# Reading a minibinder interface on an F420-reducing hydrogenase delta subunit

The target is the delta subunit of coenzyme F420-reducing hydrogenase from Methanomicrobiales, or possibly one domain of it: MDGLFPEIIIAGVGNELFGDDGFGPVVIRALADYELPDNVKAMDVGLGGPHLIFSMLDPEVTKKLIIVDAMDFGGKPGDVTKIPADLLPEGRGERYMDAHSGNLLDPIGRLKGKMDIVIIGCQPGYIPAPDSEDFALELSPEVQGAVPKTVTVILQELES

The starting design is an 80-residue minibinder: QPDEKDVALAFLTYMKEKRIKEMTKKELREFVIKALGKYATPDSVESKVENIAIAFGVEGDDEKIKDQKKMDKLYNKLKQ

The predicted pose of the binder on its target:
Amino acid sequence: MDGLFPEIIIAGVGNELFGDDGFGPVVIRALADYELPDNVKAMDVGLGGPHLIFSMLDPEVTKKLIIVDAMDFGGKPGDVTKIPADLLPEGRGERYMDAHSGNLLDPIGRLKGKMDIVIIGCQPGYIPAPDSEDFALELSPEVQGAVPKTVTVILQELES
Amino acid sequence: QPDEKDVALAFLTYMKEKRIKEMTKKELREFVIKALGKYATPDSVESKVENIAIAFGVEGDDEKIKDQKKMDKLYNKLKQ
């Protein structure tokens, strides 16, 4: 189907210049090694915000949105959890994006009832502050180890 | 396909080689489009532009990336 809009979007959120905040983008890159169904689009949205996600969806066609992000849910670094969007605790993505790129979770809330929305979050170990003089260009070992687990969770989610 | 670190390194290398001290976010977007080449899509361009611009505290299209010390620090880390 050569439609303009996919039935399922997998969006990786974050910034690879800031350590474990690169989790989402790294997972999206790992998915490139897999043959995804034709109705699925994986996209690295960085910190481009909800307008990028919304530009790639139509609620009449897109029925599922999977968001992959680093998230402080009180776990150990590298822990992966899957949360329906309406049960989310206040996430790191929300805090990280609050001042500059808009709150991703609020616009996603407007899609509730129109499509299935799942957040797959990984507990970060280290994220340098964006206003600091520091950068970190690699995921911590624990979060890097979470990438294969997260790919598995994503592939299972595509089956439902 | 070039990742964000590839694009950031290309950007900072270009600035150093051309002795460019500052670049607007709009000019960064034009650079990213060219650097991505055949991989340039709306989402790949904007994700790279936003992540690099935010790393230097830049939000608006006419704001300038100009913090030379921060650019040098990132460049040196990317070259490691």

The site is mostly target loops: Gly14 to Phe18, Val45 to Gly48, and a stretch from Pro130 to Glu138. Beside them, the target offers Met43 and Asp44 on a strand, and Arg29 and Leu52 on helices. The binder meets this surface with its N-terminal loop and helices 1, 3 and 4.

All structures and binding outcomes here come from computer prediction, and none is measured. Each mutant makes one swap in the binder and is compared with the baseline, meaning the best design so far.

## Mutant 1: histidine in place of Asn51

Asn51, on binder helix 3, hydrogen-bonds to the backbone of target Gly14 and Leu47. It also rests against target Asn15 and Gly46, and bonds to Asn15 through its own backbone. Per the model, binding with histidine moves sharply downward from the baseline.

The mutant cannot be placed reliably on the target. The likely reason is that a bulkier ring cannot reproduce the amide's hydrogen-bond geometry between the two loops. Asn51 stays.

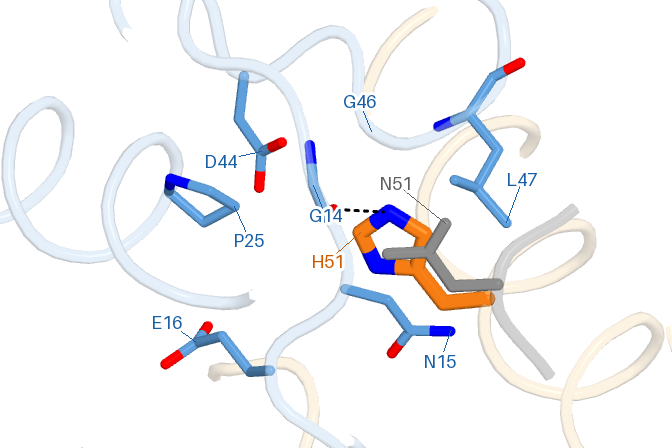
Histidine (orange) in place of Asn51 (gray), with target residues in blue, including Gly14, Asn15, Gly46 and Leu47. The close-ups each come from a single predicted structure, whose polar contacts are dashed; some don't hold up in repeat predictions, and the text doesn't count them.

## Mutant 2: tyrosine in place of Leu78

Leu78, on binder helix 4, lies against target Leu137. With tyrosine there, the result is predicted to be a far looser binder than the baseline.

No dependable bound arrangement emerges. Two leucines make a compact hydrophobic pairing, and a longer aromatic side chain with a polar tip probably does not fit it. Leu78 stays.

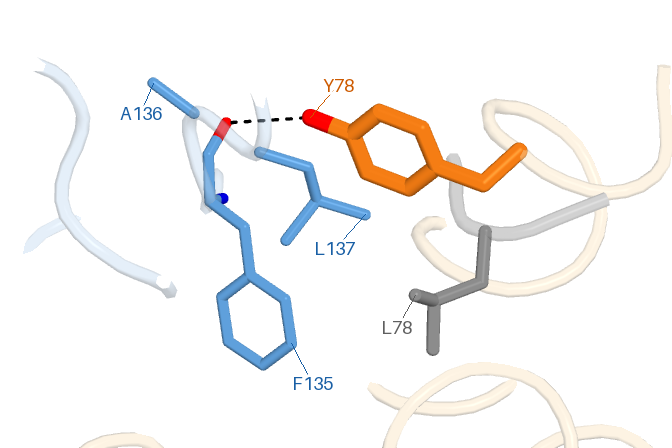
Tyrosine in place of Leu78, with target Phe135, Ala136 and Leu137.

## Mutant 3: isoleucine in place of Lys48

Lys48, on binder helix 3, only grazes target Asp44. Predicted affinity after the swap stands below that of the baseline.

Ile48 makes no lasting contact with the target. Charges attract without close packing, so losing a positive charge near Asp44 may explain the cost. The lysine is retained.

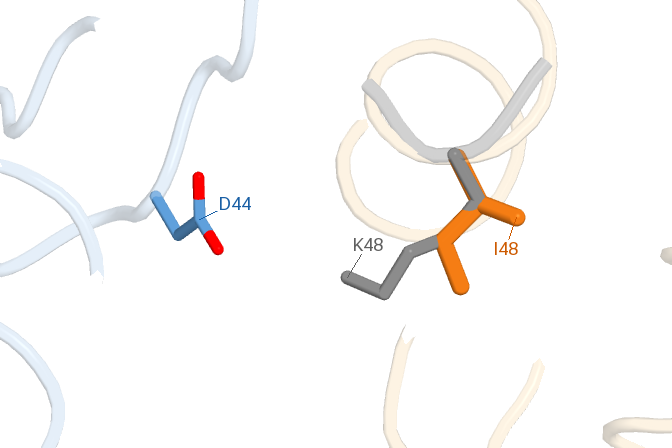
Isoleucine in place of Lys48, with target Asp44.

## Mutant 4: asparagine in place of Asp67

Asp67, in a binder loop, sits close to another negative charge, target Glu133. The asparagine mutant comes out with no gain and no loss in predicted binding.

Asn67 just brushes Glu133. Removing a repulsion should help in principle, but this one may be too well screened by water to matter. The baseline keeps Asp67.

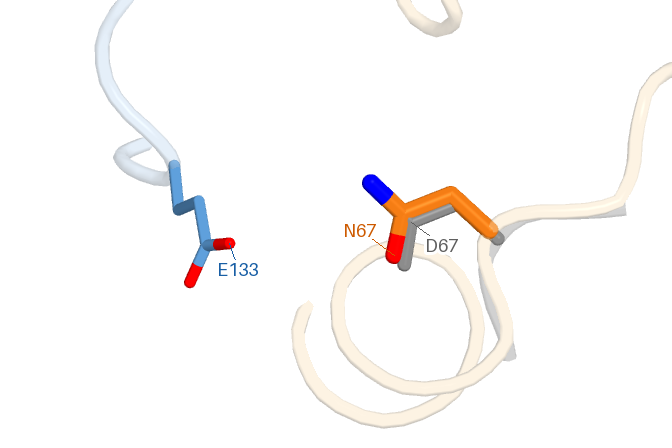
Asparagine in place of Asp67, with target Glu133.

## Mutant 5: methionine in place of Ser47

Ser47, on binder helix 3, hydrogen-bonds to the backbone of target Asp44 and touches target Val45. So, methionine versus the baseline: the mutant is predicted to bind far more weakly.

The model finds no trustworthy complex. Methionine lacks the hydroxyl and needs much more room, which probably keeps the helix from approaching the target backbone. Ser47 stays.

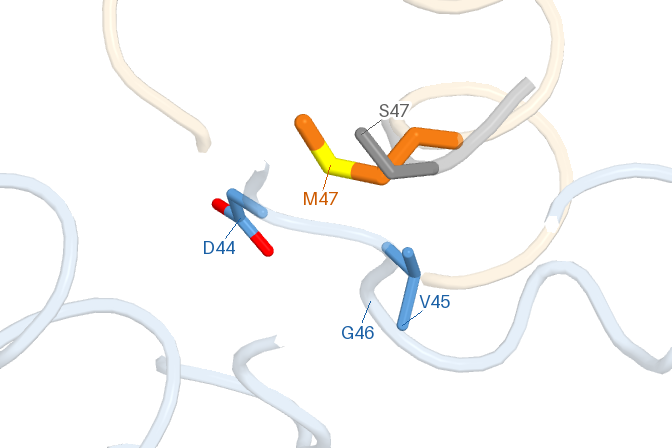
Methionine in place of Ser47, with target Asp44, Val45 and Gly46.

## Mutant 6: leucine in place of Lys70

Lys70, on binder helix 4, hydrogen-bonds to the backbone of target Pro130 and leans on target Phe135. Modelled binding with leucine moves neither up nor down to any real extent.

Leu70 loses the hydrogen bond but lies against target Glu133 and Phe135. In this background, the packing may roughly repay the lost bond. The swap is not carried forward.

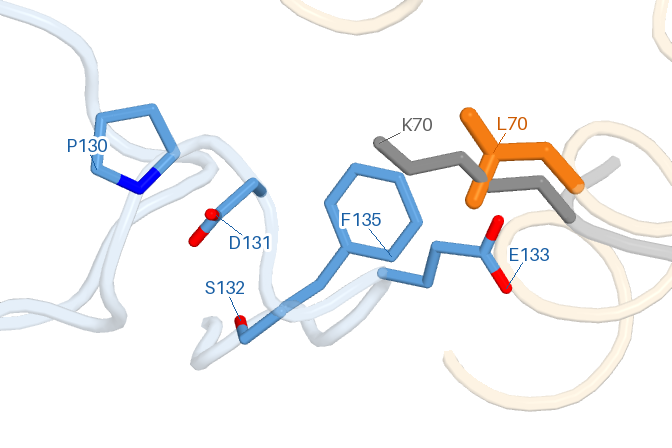
Leucine in place of Lys70, with target Pro130, Glu133 and Phe135.

## Mutant 7: isoleucine in place of Ser47

This swap replaces the serine that bonds to target Asp44 and touches target Val45 with a branched hydrocarbon. The resulting design is modelled as a looser binder than the baseline.

Ile47 meets target Val45 and Leu52, but the hydrogen bond is gone. Binder Glu50 also loses touch with target Gly48, and binder Asn51 with target Gly46, suggesting that the bulk nudges helix 3 out of its seat. Ser47 stays.

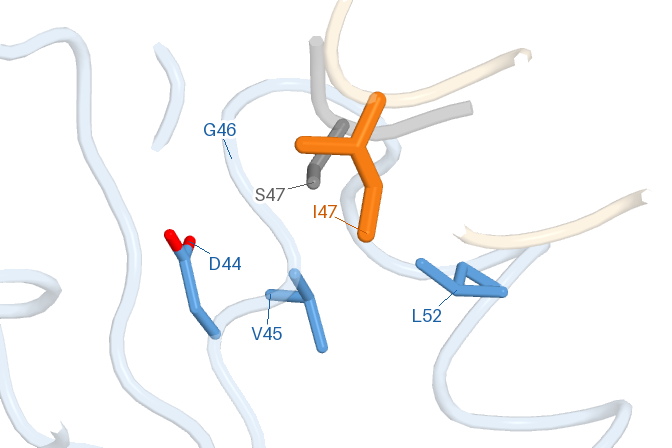
Isoleucine in place of Ser47, with target Asp44, Val45, Gly46 and Leu52.

## Mutant 8: aspartate in place of Ile52

Ile52, on binder helix 3, has no consistent contact with the target. Computed affinity with aspartate stands below that of the baseline.

Asp52 skims target Leu17, and binder Glu4 no longer sits near target Glu16. Neither change clearly explains the loss. Isoleucine may support the binder's own fold, or a charge may be unwelcome beside Leu17. Ile52 is retained.

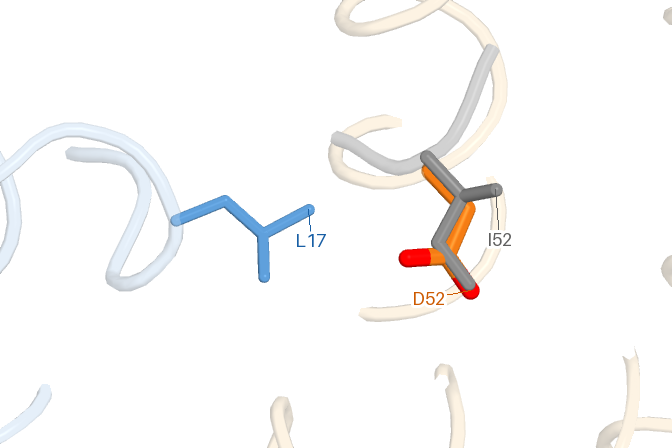
Aspartate in place of Ile52, with target Leu17.

## Mutant 9: valine in place of Asn51

Here a nonpolar side chain replaces the amide that links the backbones of target Gly14 and Leu47. The valine mutant is one to drop, with far worse predicted binding.

Its position on the target is too uncertain to read contacts from. Valine's side chain cannot hydrogen-bond, so it would presumably leave those backbone groups covered but without partners.

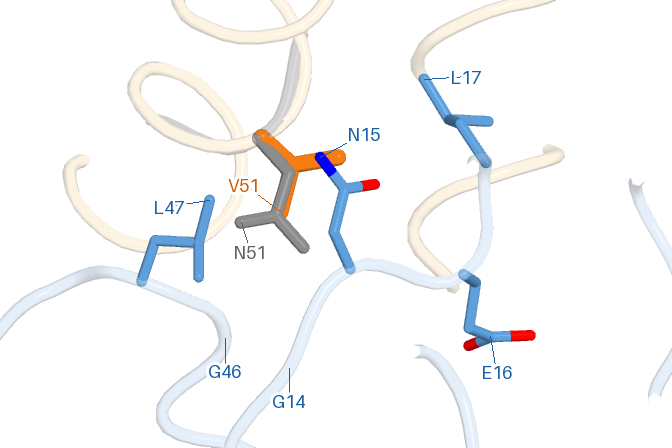
Valine in place of Asn51, with target Gly14, Asn15, Gly46 and Leu47.

## Mutant 10: threonine in place of Asp3

Asp3, in the binder's N-terminal loop, forms a salt bridge with target Arg29. So, threonine against the baseline: the mutant is predicted to bind far more tightly, and it becomes the new baseline.

Thr3 rests against Arg29 without the salt bridge, and the close approach of binder Glu4 to target Glu16 disappears. Less negative charge near Glu16 may be worth more than the ion pair. That is at best a partial explanation, since mutant 8 also separates those glutamates and gains nothing overall.

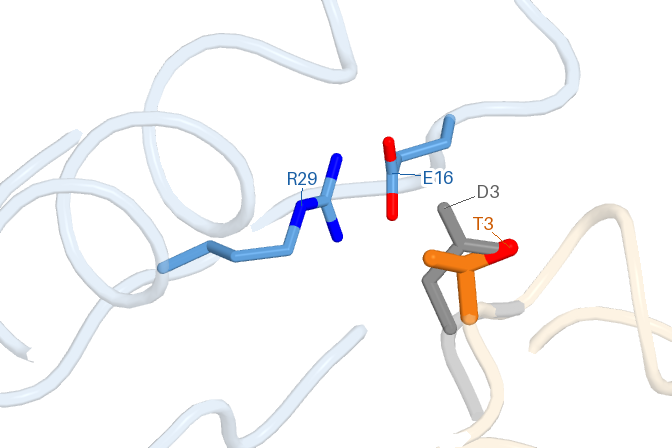
Threonine in place of Asp3, with target Glu16 and Arg29.

## Mutant 11: tryptophan in place of Thr3

The binder's new Thr3 lies against target Arg29. Per the model, binding with tryptophan falls steeply from the baseline.

Trp3 still touches Arg29, but a salt bridge between binder Lys5 and target Glu138 is lost. The large ring may displace the start of helix 1, though the contacts alone do not account for so big a drop. Thr3 stays.

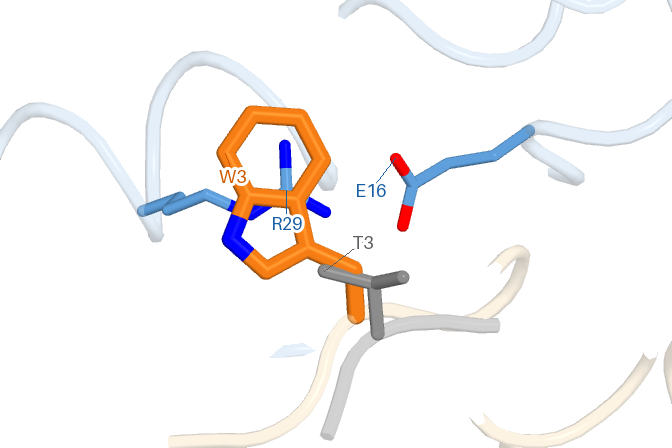
Tryptophan in place of Thr3, with target Glu16 and Arg29.

## Mutant 12: alanine in place of Asn51

With Thr3 present, binder Asn51 still bonds to the backbone of target Gly14 and Leu47. Trimming it to alanine gives what is expected to be a much looser binder than the baseline.

No convincing complex is predicted. Alanine is too small to crowd the site, which points to the missing amide as the problem. The swap is discarded.

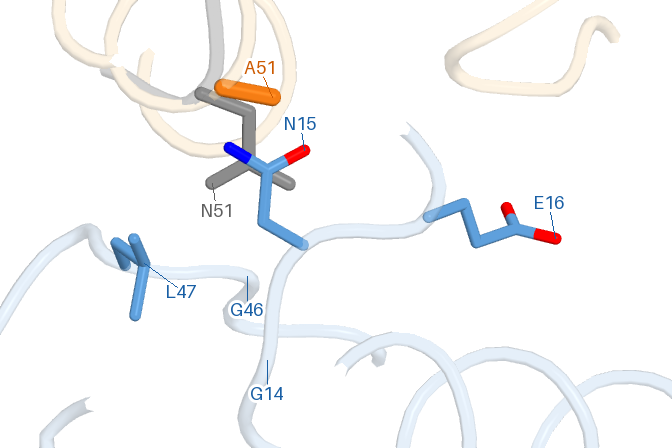
Alanine in place of Asn51, with target Gly14, Asn15, Gly46 and Leu47.

## Mutant 13: leucine in place of Lys70, with Thr3 present

In this baseline, binder Lys70 hydrogen-bonds to the backbone of target Ser132 and still leans on target Phe135. Predicted affinity with leucine stands below that of the baseline.

Leu70 touches target Glu133 and Phe135, just as in mutant 6, where the swap is neutral. Lysine's bond may be worth more in this arrangement, but the contacts do not settle why the results differ. Lys70 stays.

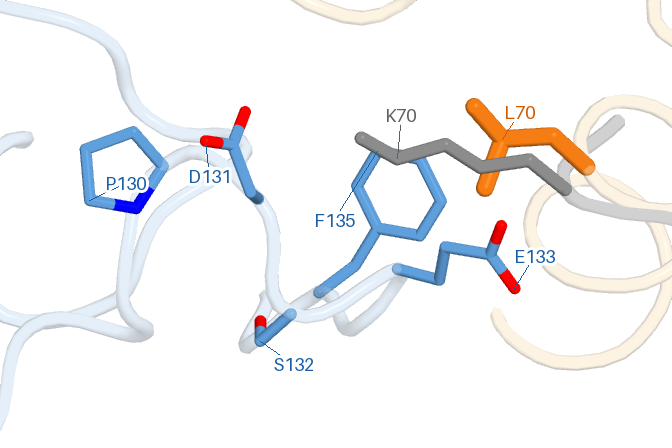
Leucine in place of Lys70, with target Pro130, Ser132, Glu133 and Phe135.

## Mutant 14: asparagine in place of Glu50

Glu50, on binder helix 3, sits against target Gly48. For the asparagine mutant, the prediction is no real gain and no real loss.

Asn50 keeps the same contact, suggesting that it needs neither glutamate's charge nor its full length. The baseline keeps Glu50.

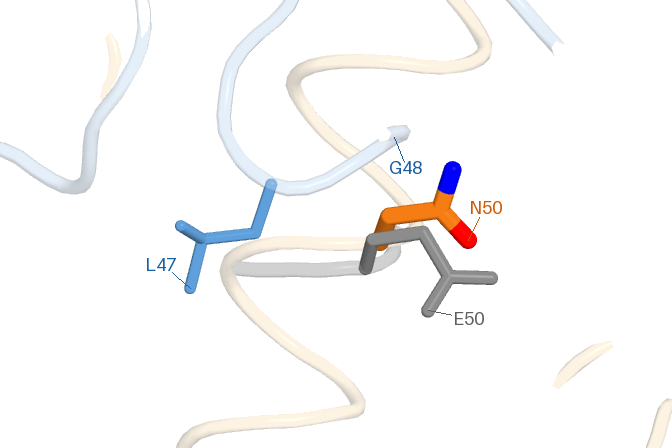
Asparagine in place of Glu50, with target Leu47 and Gly48.

## Mutant 15: histidine in place of Asn51, with Thr3 present

This repeats the first swap on the current baseline, where Asn51 bridges target Gly14 and Leu47 as before. So, histidine versus asparagine: the mutant binds far more weakly in the model.

Again there is no reliable placement. Histidine can donate and accept hydrogen bonds, but apparently not at the distances and angles these loops need. Asn51 stays.

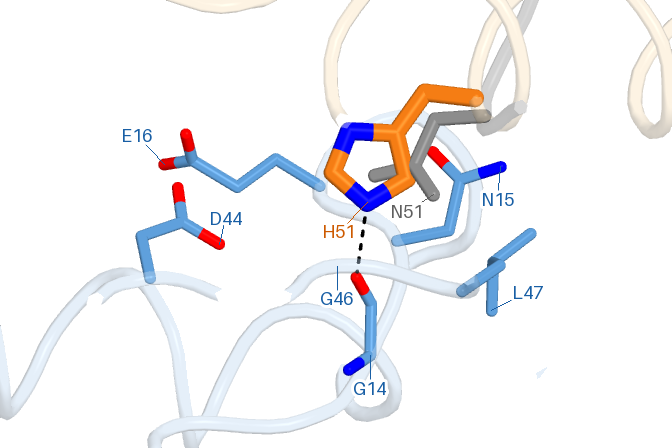
Histidine in place of Asn51, with target Gly14, Asn15, Asp44 and Leu47.

## Mutant 16: serine in place of Asn51

Serine offers a small polar group where the binder's amide reaches the backbone of target Gly14 and Leu47. Computed binding moves far downward from the baseline.

The bound arrangement is uncertain here too. A short hydroxyl side chain probably cannot span both loops, so polarity alone seems insufficient. Asn51 is retained.

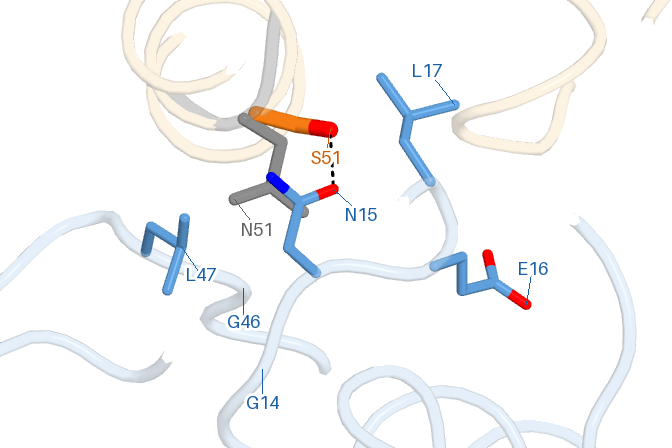
Serine in place of Asn51, with target Gly14, Asn15, Gly46 and Leu47.

## Mutant 17: leucine in place of Glu4

Glu4, on binder helix 1, touches target Leu17. With leucine there, the result is predicted to be a tighter binder than the baseline, and Leu4 is carried forward with Thr3.

Leu4 nestles against both Glu16 and Leu17 of the target. It likely gives Leu17 a better hydrophobic partner, and it can lie along Glu16 without charge repulsion.

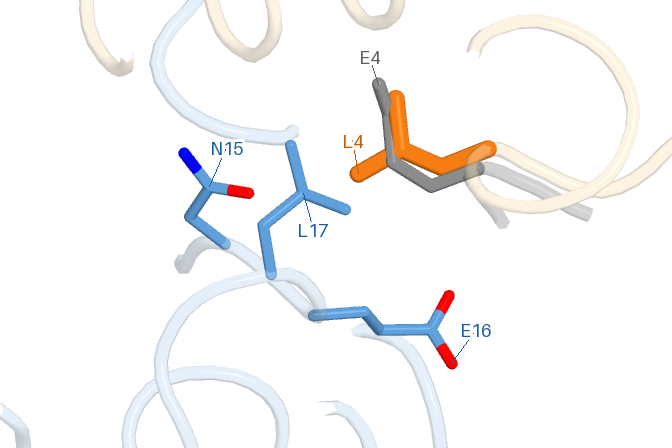
Leucine in place of Glu4, with target Asn15, Glu16 and Leu17.

## Mutant 18: tyrosine in place of Ile54

Ile54, on binder helix 3, contacts target Leu47. Modelled affinity with tyrosine stands above that of the baseline, so Tyr54 joins Thr3 and Leu4.

Tyr54 keeps Leu47 and also reaches target Phe18 and Pro130, while binder Ala55 gains a contact with target Phe135. The ring appears to cover a nonpolar patch, formed by three target loops, that isoleucine is too short to span.

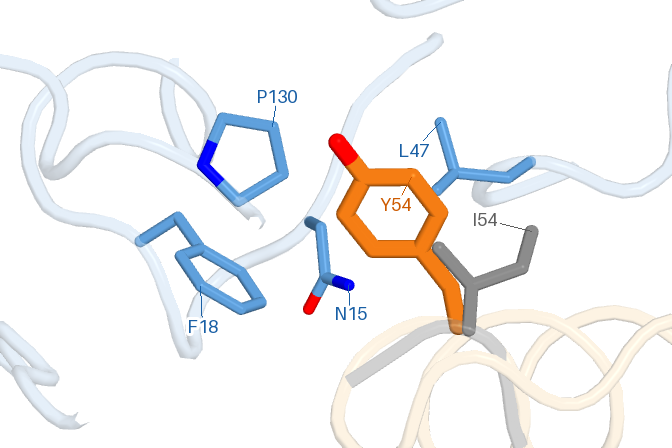
Tyrosine in place of Ile54, with target Asn15, Phe18, Leu47 and Pro130.

## Mutant 19: isoleucine in place of Asp43

Asp43, on binder helix 3, lies against target Leu52 in this baseline. The isoleucine mutant shows essentially no gain or loss in predicted binding.

Ile43 instead meets target Met43, Val45 and Ile53, while binder Lys5 loses its salt bridge with target Glu138. The new hydrophobic packing and the lost contacts may cancel. Asp43 stays.

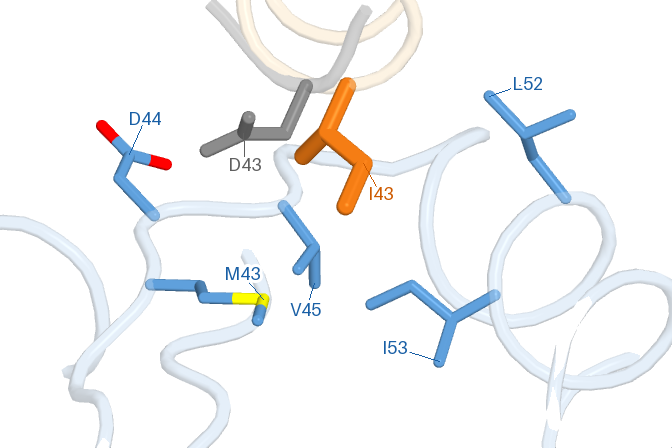
Isoleucine in place of binder Asp43, with target Met43, Val45, Leu52 and Ile53.

## The resulting design and what this target wants

The best design overall has threonine in place of Asp3, leucine in place of Glu4 and tyrosine in place of Ile54. It is predicted to bind far better than the start, with a confidently modelled interface.

Its sequence: QPTLKDVALAFLTYMKEKRIKEMTKKELREFVIKALGKYATPDSVESKVENIAYAFGVEGDDEKIKDQKKMDKLYNKLKQ

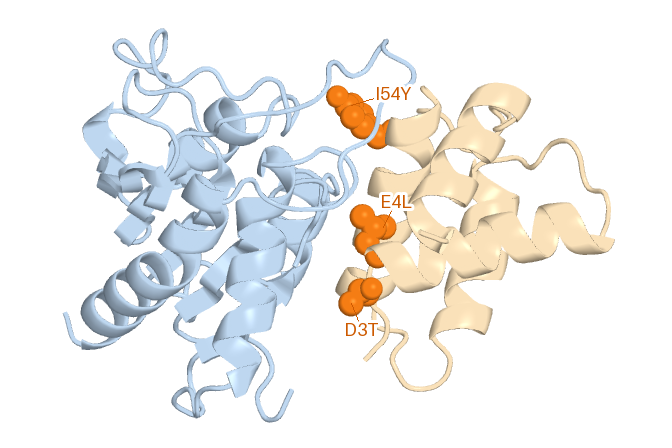
The whole final complex, with the target in pale blue, the binder in pale orange, and binder Thr3, Leu4 and Tyr54 as orange spheres.

The predictions favor compact polar side chains where helix 3 meets the target's backbone. Binder position 51 wants asparagine, as histidine, valine, alanine and serine all fare far worse. Position 47 prefers serine to the bulkier, nonpolar isoleucine or methionine.

Around that polar center, they favor hydrophobic groups of suitable size: tyrosine at binder position 54 across target Phe18, Leu47 and Pro130, leucine at 4 beside target Leu17, and leucine at 78 against target Leu137. Binder position 3 does best with the small, neutral threonine. Binder Lys48 and Ile52 are worth keeping despite little direct contact, as is Lys70, where leucine is neutral at best.

The predictions argue against large aromatics at binder positions 3 and 78, and against acidic residues at 3, 4 and 52. The swaps tried at 43, 50 and 67 make little difference, so an added contact or a removed repulsion is best judged by what happens to the whole interface.